# Substitutions in a minibinder against an ImmA/IrrE family metallo-endopeptidase

The target is an ImmA/IrrE family metallo-endopeptidase from Lactobacillaceae, or possibly one domain of it.

Target sequence: MERMNDLVTYIGYRYNTFDPFGIAEKLNIDVQFKDFDGEPKGETVNFFGRPIILLNDELKYSNQKYFVCAHELAHALEHVDMSAYYISNRSVKNQFEYQADQFAVALLTCFYREEFDTLPNTYGDLMREYGSPKQYL

Starting binder sequence: MTAREEQKALADLIFGYFQEHLLGDLSLAERIANLERFLAEAEEFERAITDPKIKEMARRLVRGFRKQLERNRAEAA

Predicted starting complex, target first:
Amino acid sequence: MERMNDLVTYIGYRYNTFDPFGIAEKLNIDVQFKDFDGEPKGETVNFFGRPIILLNDELKYSNQKYFVCAHELAHALEHVDMSAYYISNRSVKNQFEYQADQFAVALLTCFYREEFDTLPNTYGDLMREYGSPKQYL
Amino acid sequence: MTAREEQKALADLIFGYFQEHLLGDLSLAERIANLERFLAEAEEFERAITDPKIKEMARRLVRGFRKQLERNRAEAA
């Protein structure tokens, strides 16, 4: 958790935003909406060493696209030149899904402040605004 | 402090708030007390920061804590 927090803060320092779509753009990570025939909400694929984020087209008009994009952004970051902090924190694939959720919630906490000029008061603020899942400890 | 140390301290503050406030099961009174503590920490941190980007991030954080504290106090009244 602490290393995900460091990564999120570094991103805000470097790119002056916590918007997951804006960060993907600044990192030259292509984000596409795709018709997944009832399949996952999002996926990160490797195309010749370049990550591409695919979001289920059902999310196009849903606030949940923010959580899913932030989650997939965590997976994509192992394929770009990021700080050594992120690379050293990613070790096993199963841990990556848990770490990706932690990254997404941390990033969106900061993005909430960017959008509303105030911090979330409860976790429900993130659930409502970004489709974040029920909280984890 | 170095810029790296300032970035780390800012991260610790933000995610201390996340762990204690957002993931905690706090009453309104506990939320107010928690916000008062985090605001005071953020204000002191912001005064100490030398890196201009990290200082701006800290200023936004202080403003966010102040707004949320004001809202919670209004709810309690």

All structures and binding effects described here are computed predictions, not laboratory measurements.

## Step 1

The starting binder, the first reference, receives Q to E at position 68. In helix 3, Q68 hydrogen-bonds to target T118 and the L119 backbone and rests against N121. With this substitution, the modelled binder appears to bind far less tightly. It has no reliable placement, possibly because glutamate adds a charge and cannot donate hydrogen bonds as the amide does.

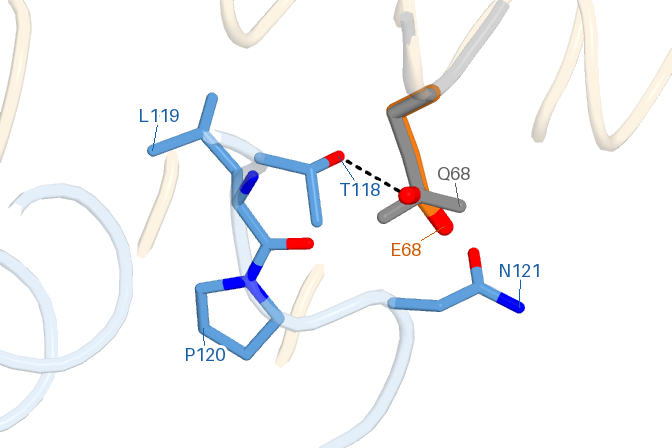
Q to E at position 68, with the old side chain gray, the new one orange, and target T118, L119, P120 and N121 blue. Here and below, any dashes link polar atoms that lie close in one sampled model; some don't hold up in repeat predictions, and the text doesn't count them.

## Step 2

Helix 1 takes R to L at position 4 and I to V at position 14, where the original residues touch target Y85 and C110, respectively. The pair is predicted to weaken binding and is dropped. L4 finds no stable partner, V14 only grazes target C110 and L119, and binder L10, H21 and M57 lose contacts. The two effects cannot be separated here.

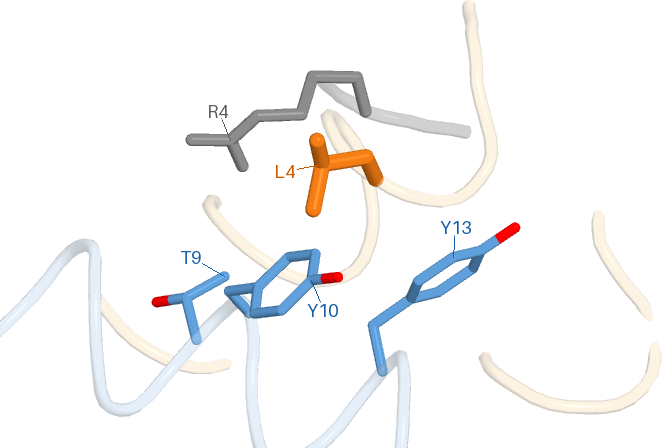
R to L at position 4, with the old binder superposed on the new pose and target T9, Y10 and Y13 drawn.

## Step 3

G to I at position 64 accompanies K to A at position 67. Both original residues meet target T118, G64 through a backbone hydrogen bond. The computed complex is likely looser than with the reference, and its geometry is uncertain. Isoleucine may crowd the target loop, or alanine may give up useful packing.

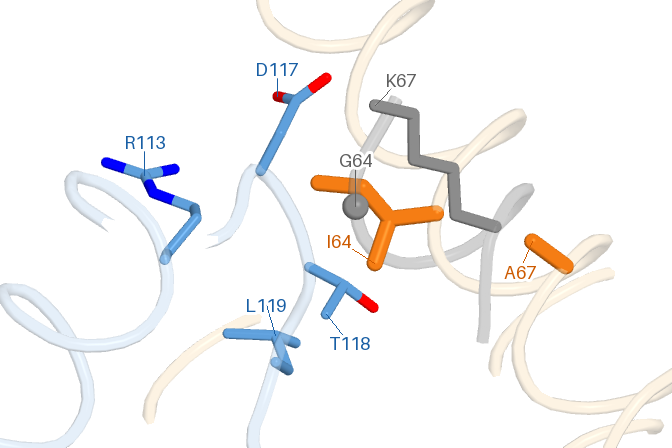
G to I at position 64 and K to A at position 67, with target R113, D117, T118 and L119.

## Step 4

F to A at position 15 removes a helix 1 ring lying against target N5, V8 and A106. According to the prediction, the variant binds far better, and it becomes the reference. A15 touches only target N5, and binder Q7 leaves target T9. Fewer contacts with a better outcome suggest that the ring is too bulky for the helix to seat well.

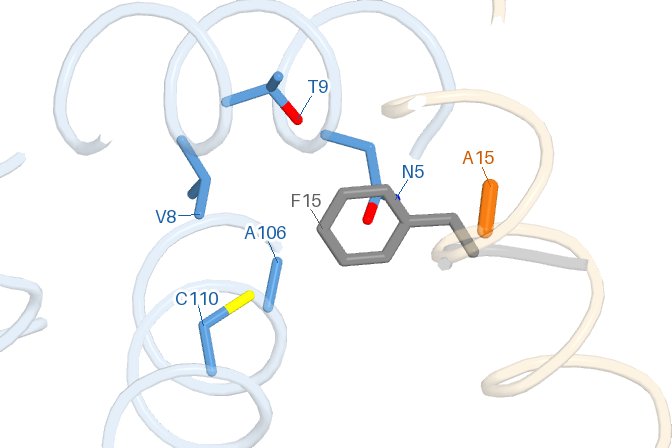
F to A at position 15, with target N5, V8, T9, A106 and C110.

## Step 5

H to Y at position 21 replaces a residue that presses against target N121 and hydrogen-bonds to its side chain and backbone. The substitution severely undermines the predicted interaction and is discarded. No dependable pose emerges; the long, rigid phenol probably cannot reproduce those bonds.

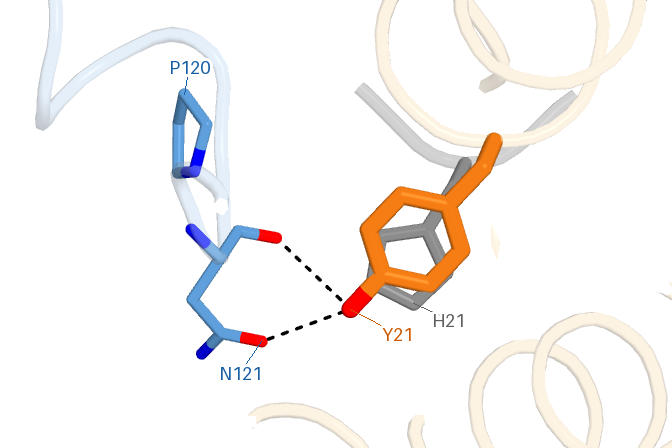
H to Y at position 21, with target P120 and N121.

## Step 6

L to A at position 10 shortens a helix 1 side chain in contact with target T9. Carrying it, the binder is expected to attach much less firmly than the reference. The bound arrangement is unresolved, but leucine may be needed to cover the threonine or brace the binder's helices.

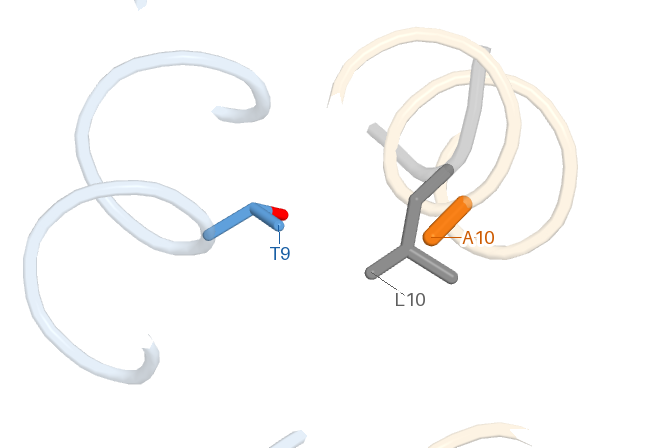
L to A at position 10, with target T9.

## Step 7

L to S at position 35 alters a helix 2 residue that only brushes target N121. With serine, the modelled binder appears to bind more tightly and becomes the reference. S35 has no persistent target contact. However, binder R31 and Q68 gain hydrogen bonds to the backbones of target N121 and P120, respectively, and binder R63 forms a salt bridge with target D117, while binder K67 leaves target T118. The benefit seems indirect, perhaps from the binder settling better against this loop.

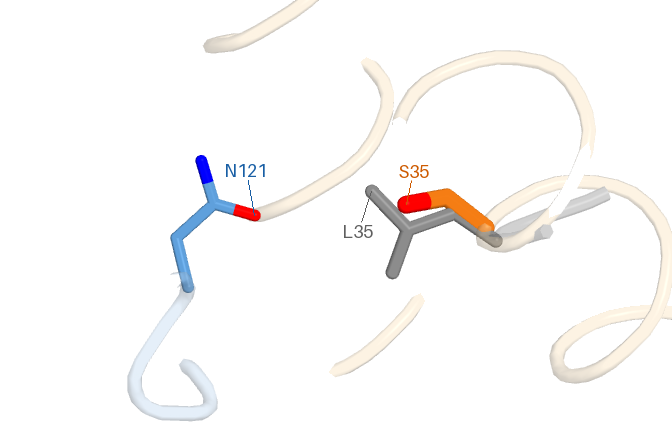
L to S at position 35, with target N121.

## Step 8

R to K at position 73 changes a residue near the end of helix 3 with no lasting target contact. Binding is predicted to be essentially unchanged, so the reference stays. Lysine is similarly unengaged and keeps the charge, which probably explains the tolerance.

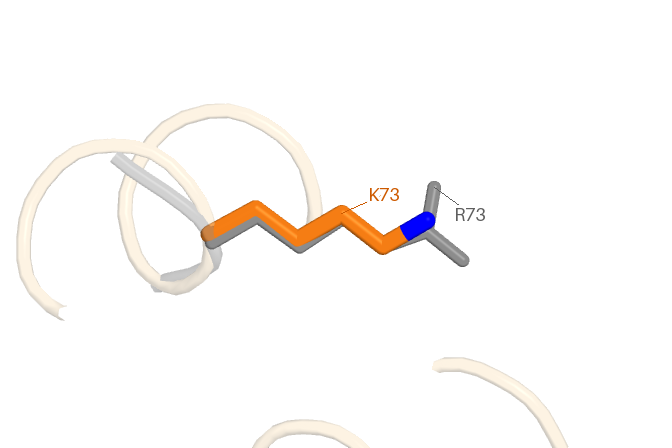
R to K at position 73, with no target residue near enough to draw.

## Step 9

A to Q at position 15 is paired with R to H at position 31. A15 touches target N5, and R31 hydrogen-bonds to the target N121 backbone. The predicted complex is likely much looser than with the reference. Q15 contacts target E2 and bonds to N5, while H31 only skims target N121 and T122. Binder H21 loses its bonds to target N121, and binder I14 leaves target C110. Renewed bulk at position 15, a poorer hold on the loop, or both could be responsible.

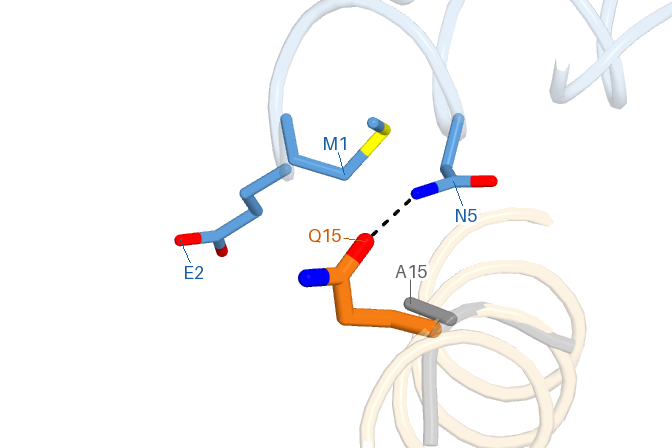
A to Q at position 15, with target M1, E2 and N5.

## Step 10

L to K at position 22 replaces a leucine nestled against target P120, T122 and Y123, with a backbone-to-backbone hydrogen bond to Y123. According to the prediction, the variant binds far worse than the reference. K22 holds no stable contact, binder F18 shifts, and binder I14 and H21 lose interactions. A charged side chain probably suits this largely nonpolar patch poorly.

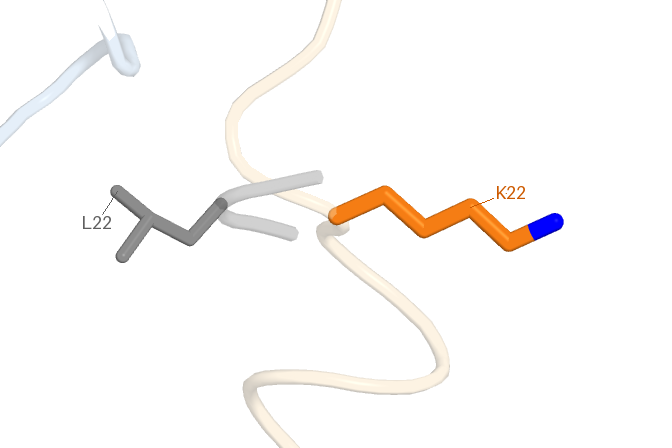
L to K at position 22, with the old binder superposed on the new pose and no target residue near enough to draw.

## Step 11

R to Q at position 60 neutralizes a residue that hydrogen-bonds to target N16 and lies against the like-charged target R113. The computed interaction is largely undisturbed, and the reference stays. Q60 bonds to target R113 instead of N16, so relief from repulsion may offset the lost bond.

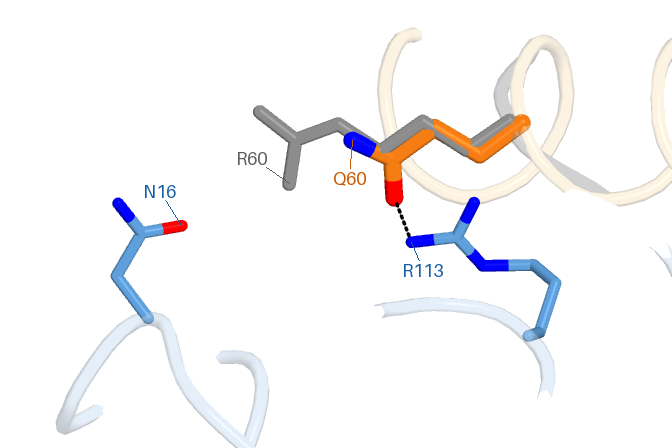
R to Q at position 60, with target N16 and R113.

## Step 12

Helix 1 receives Q to L at position 7 and F to I at position 18. Q7 touches target Y13, and F18 touches target M1, V105 and Y136. Carrying both, the binder is expected to attach more firmly and becomes the reference. L7 spans target T9, Y10 and Y13, while I18 meets target M1, A106 and T109. Leucine plausibly suits the tyrosine rings, and isoleucine may fit the target helix more closely, but neither can be credited alone.

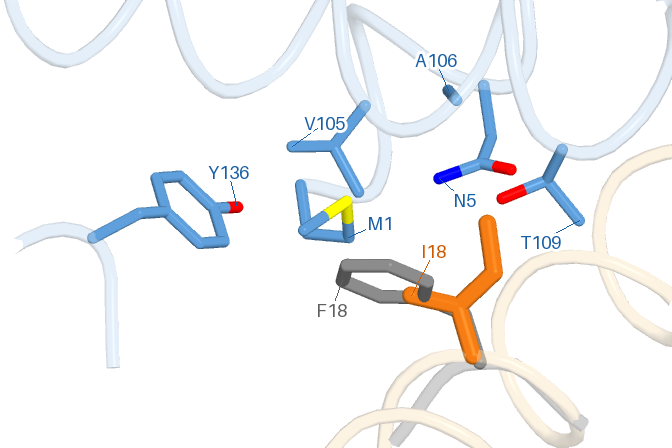
F to I at position 18, with target M1, N5, V105, A106, T109 and Y136.

## Step 13

K to H at position 8 accompanies K to Y at position 67. K8 forms salt bridges with target E2 and D6, and K67 with target D117. With both substitutions, the modelled binder appears to bind about as tightly, and neither is kept. H8 hydrogen-bonds to target D6, and Y67 rests on target T118. Binder D12 and R63 each move clear of a like charge, possibly compensating for the lost bridges.

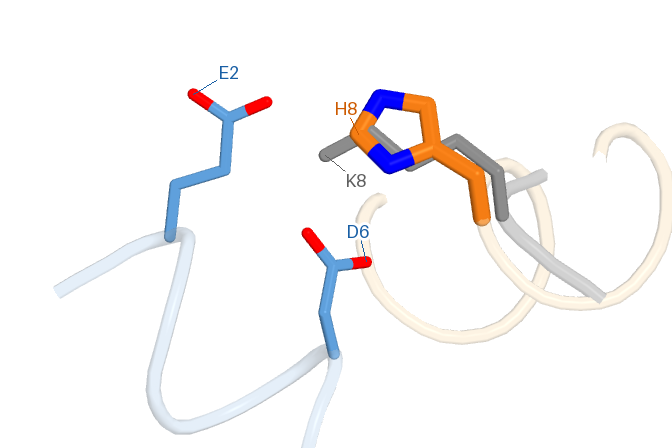
K to H at position 8, with target E2 and D6.

## Step 14

M to K at position 57 changes a helix 3 residue lying against target G12 and Y13. Binding is predicted to stay about the same, and methionine is retained. K57 hydrogen-bonds to target N16 and the G12 backbone, while binder R60 loses its bond to target N16. Polar contacts seem able to replace packing here.

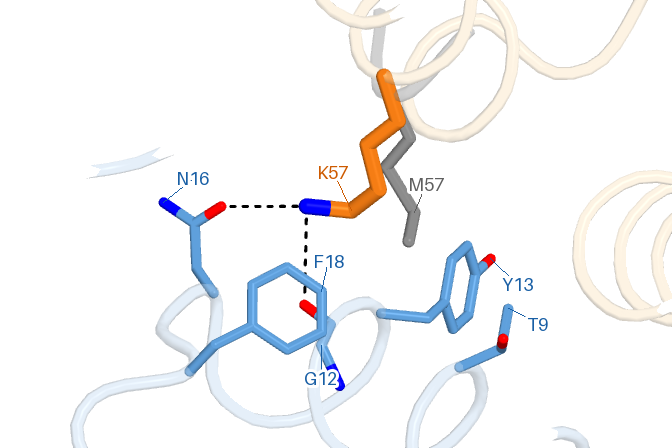
M to K at position 57, with target T9, G12, Y13, N16 and F18.

## Step 15

I to V at position 14, now made alone, trims the side chain touching target C110. The computed complex is likely no different in strength from the reference, which stays. V14 only grazes target N5 and C110. This tolerance points toward position 4 as the cause in step 2, although the binder has since changed elsewhere.

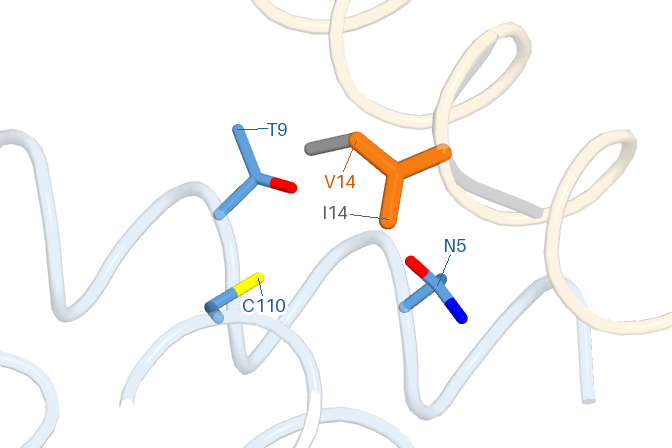
I to V at position 14, with target N5, T9 and C110.

## Step 16

H to R at position 21 revisits the histidine bonded to target N121. According to the prediction, the variant binds much like the reference and is not adopted. R21 bonds to both the side chain and backbone of target N121, although binder R31 loses its bond there. Flexible arginine can probably place donors where tyrosine cannot.

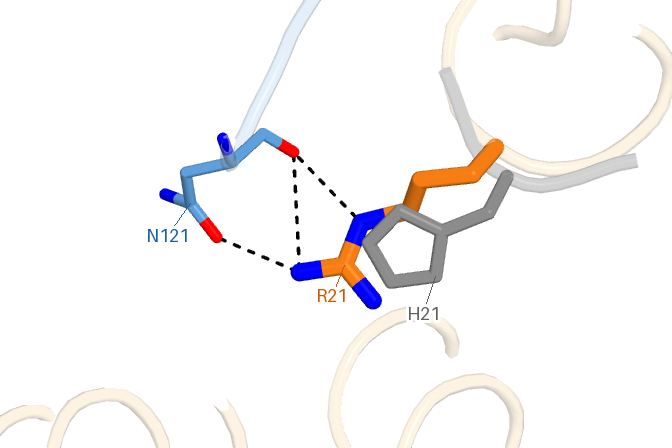
H to R at position 21, with target N121.

## Step 17

I to M at position 14 puts a longer, unbranched chain in place of the one contacting target C110. The predicted interaction is essentially undisturbed, and isoleucine stays. M14 lightly touches target N5, T109, C110 and L119. As with valine, close packing here seems dispensable.

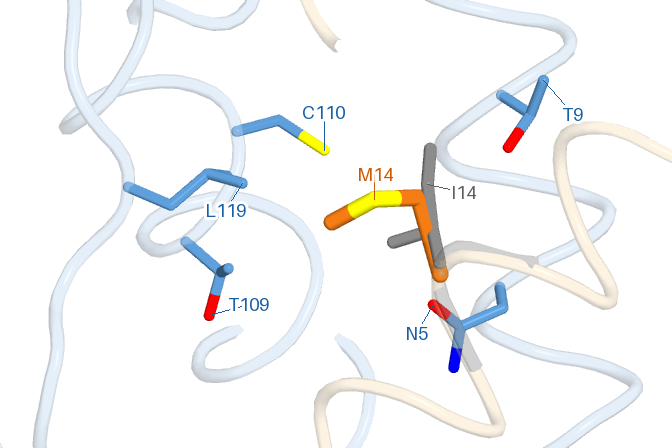
I to M at position 14, with target N5, T9, T109, C110 and L119.

## Step 18

Q to Y at position 68 replaces the amide that bonds to the backbones of target L119 and P120 and touches N121. Carrying tyrosine, the binder is expected to attach less firmly than the reference. Y68 keeps its backbone bond to target T118 and lies against P120 and N121, but the amide's bonds disappear, and binder H21 and R31 each lose a bond to target N121. Ring packing apparently cannot replace this network.

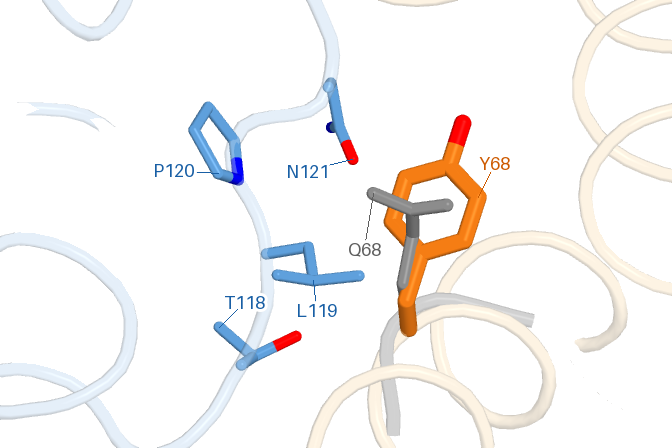
Q to Y at position 68, with target T118, L119, P120 and N121.

## Final design and target preferences

The best predicted design is that of step 12, which ranks far above the start. It carries Q to L at position 7, F to A at position 15, F to I at position 18 and L to S at position 35.

Final binder sequence: MTAREELKALADLIAGYIQEHLLGDLSLAERIANSERFLAEAEEFERAITDPKIKEMARRLVRGFRKQLERNRAEAA

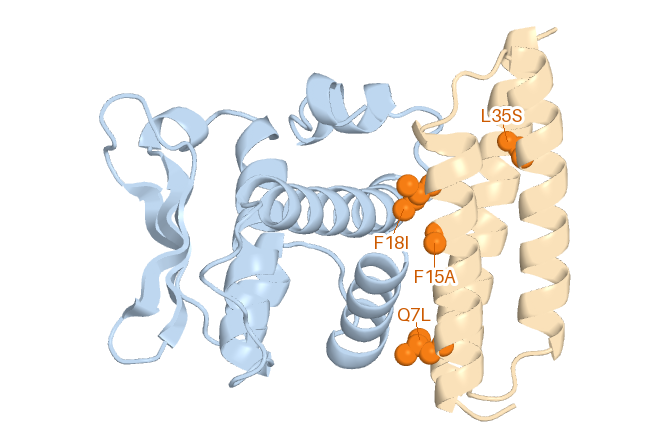
The final complex, with the target pale blue, the binder pale orange and side chains that differ from the start as orange spheres.

Along binder helix 1, the predictions favor aliphatic side chains: L10 against target T9, a small A15 against target N5, and L22 against target P120, T122 and Y123. Binder L7 and I18 are favored as a pair. At the target loop from D117 to N121, they favor hydrogen-bond donors, namely glutamine at binder position 68 and histidine or arginine at 21, with serine at 35 apparently helping indirectly. Binder positions 14, 57, 60 and 73 tolerate the single substitutions tried.

The predictions argue against phenylalanine at binder position 15, alanine at 10, lysine at 22, tyrosine at 21, and glutamate or tyrosine at 68.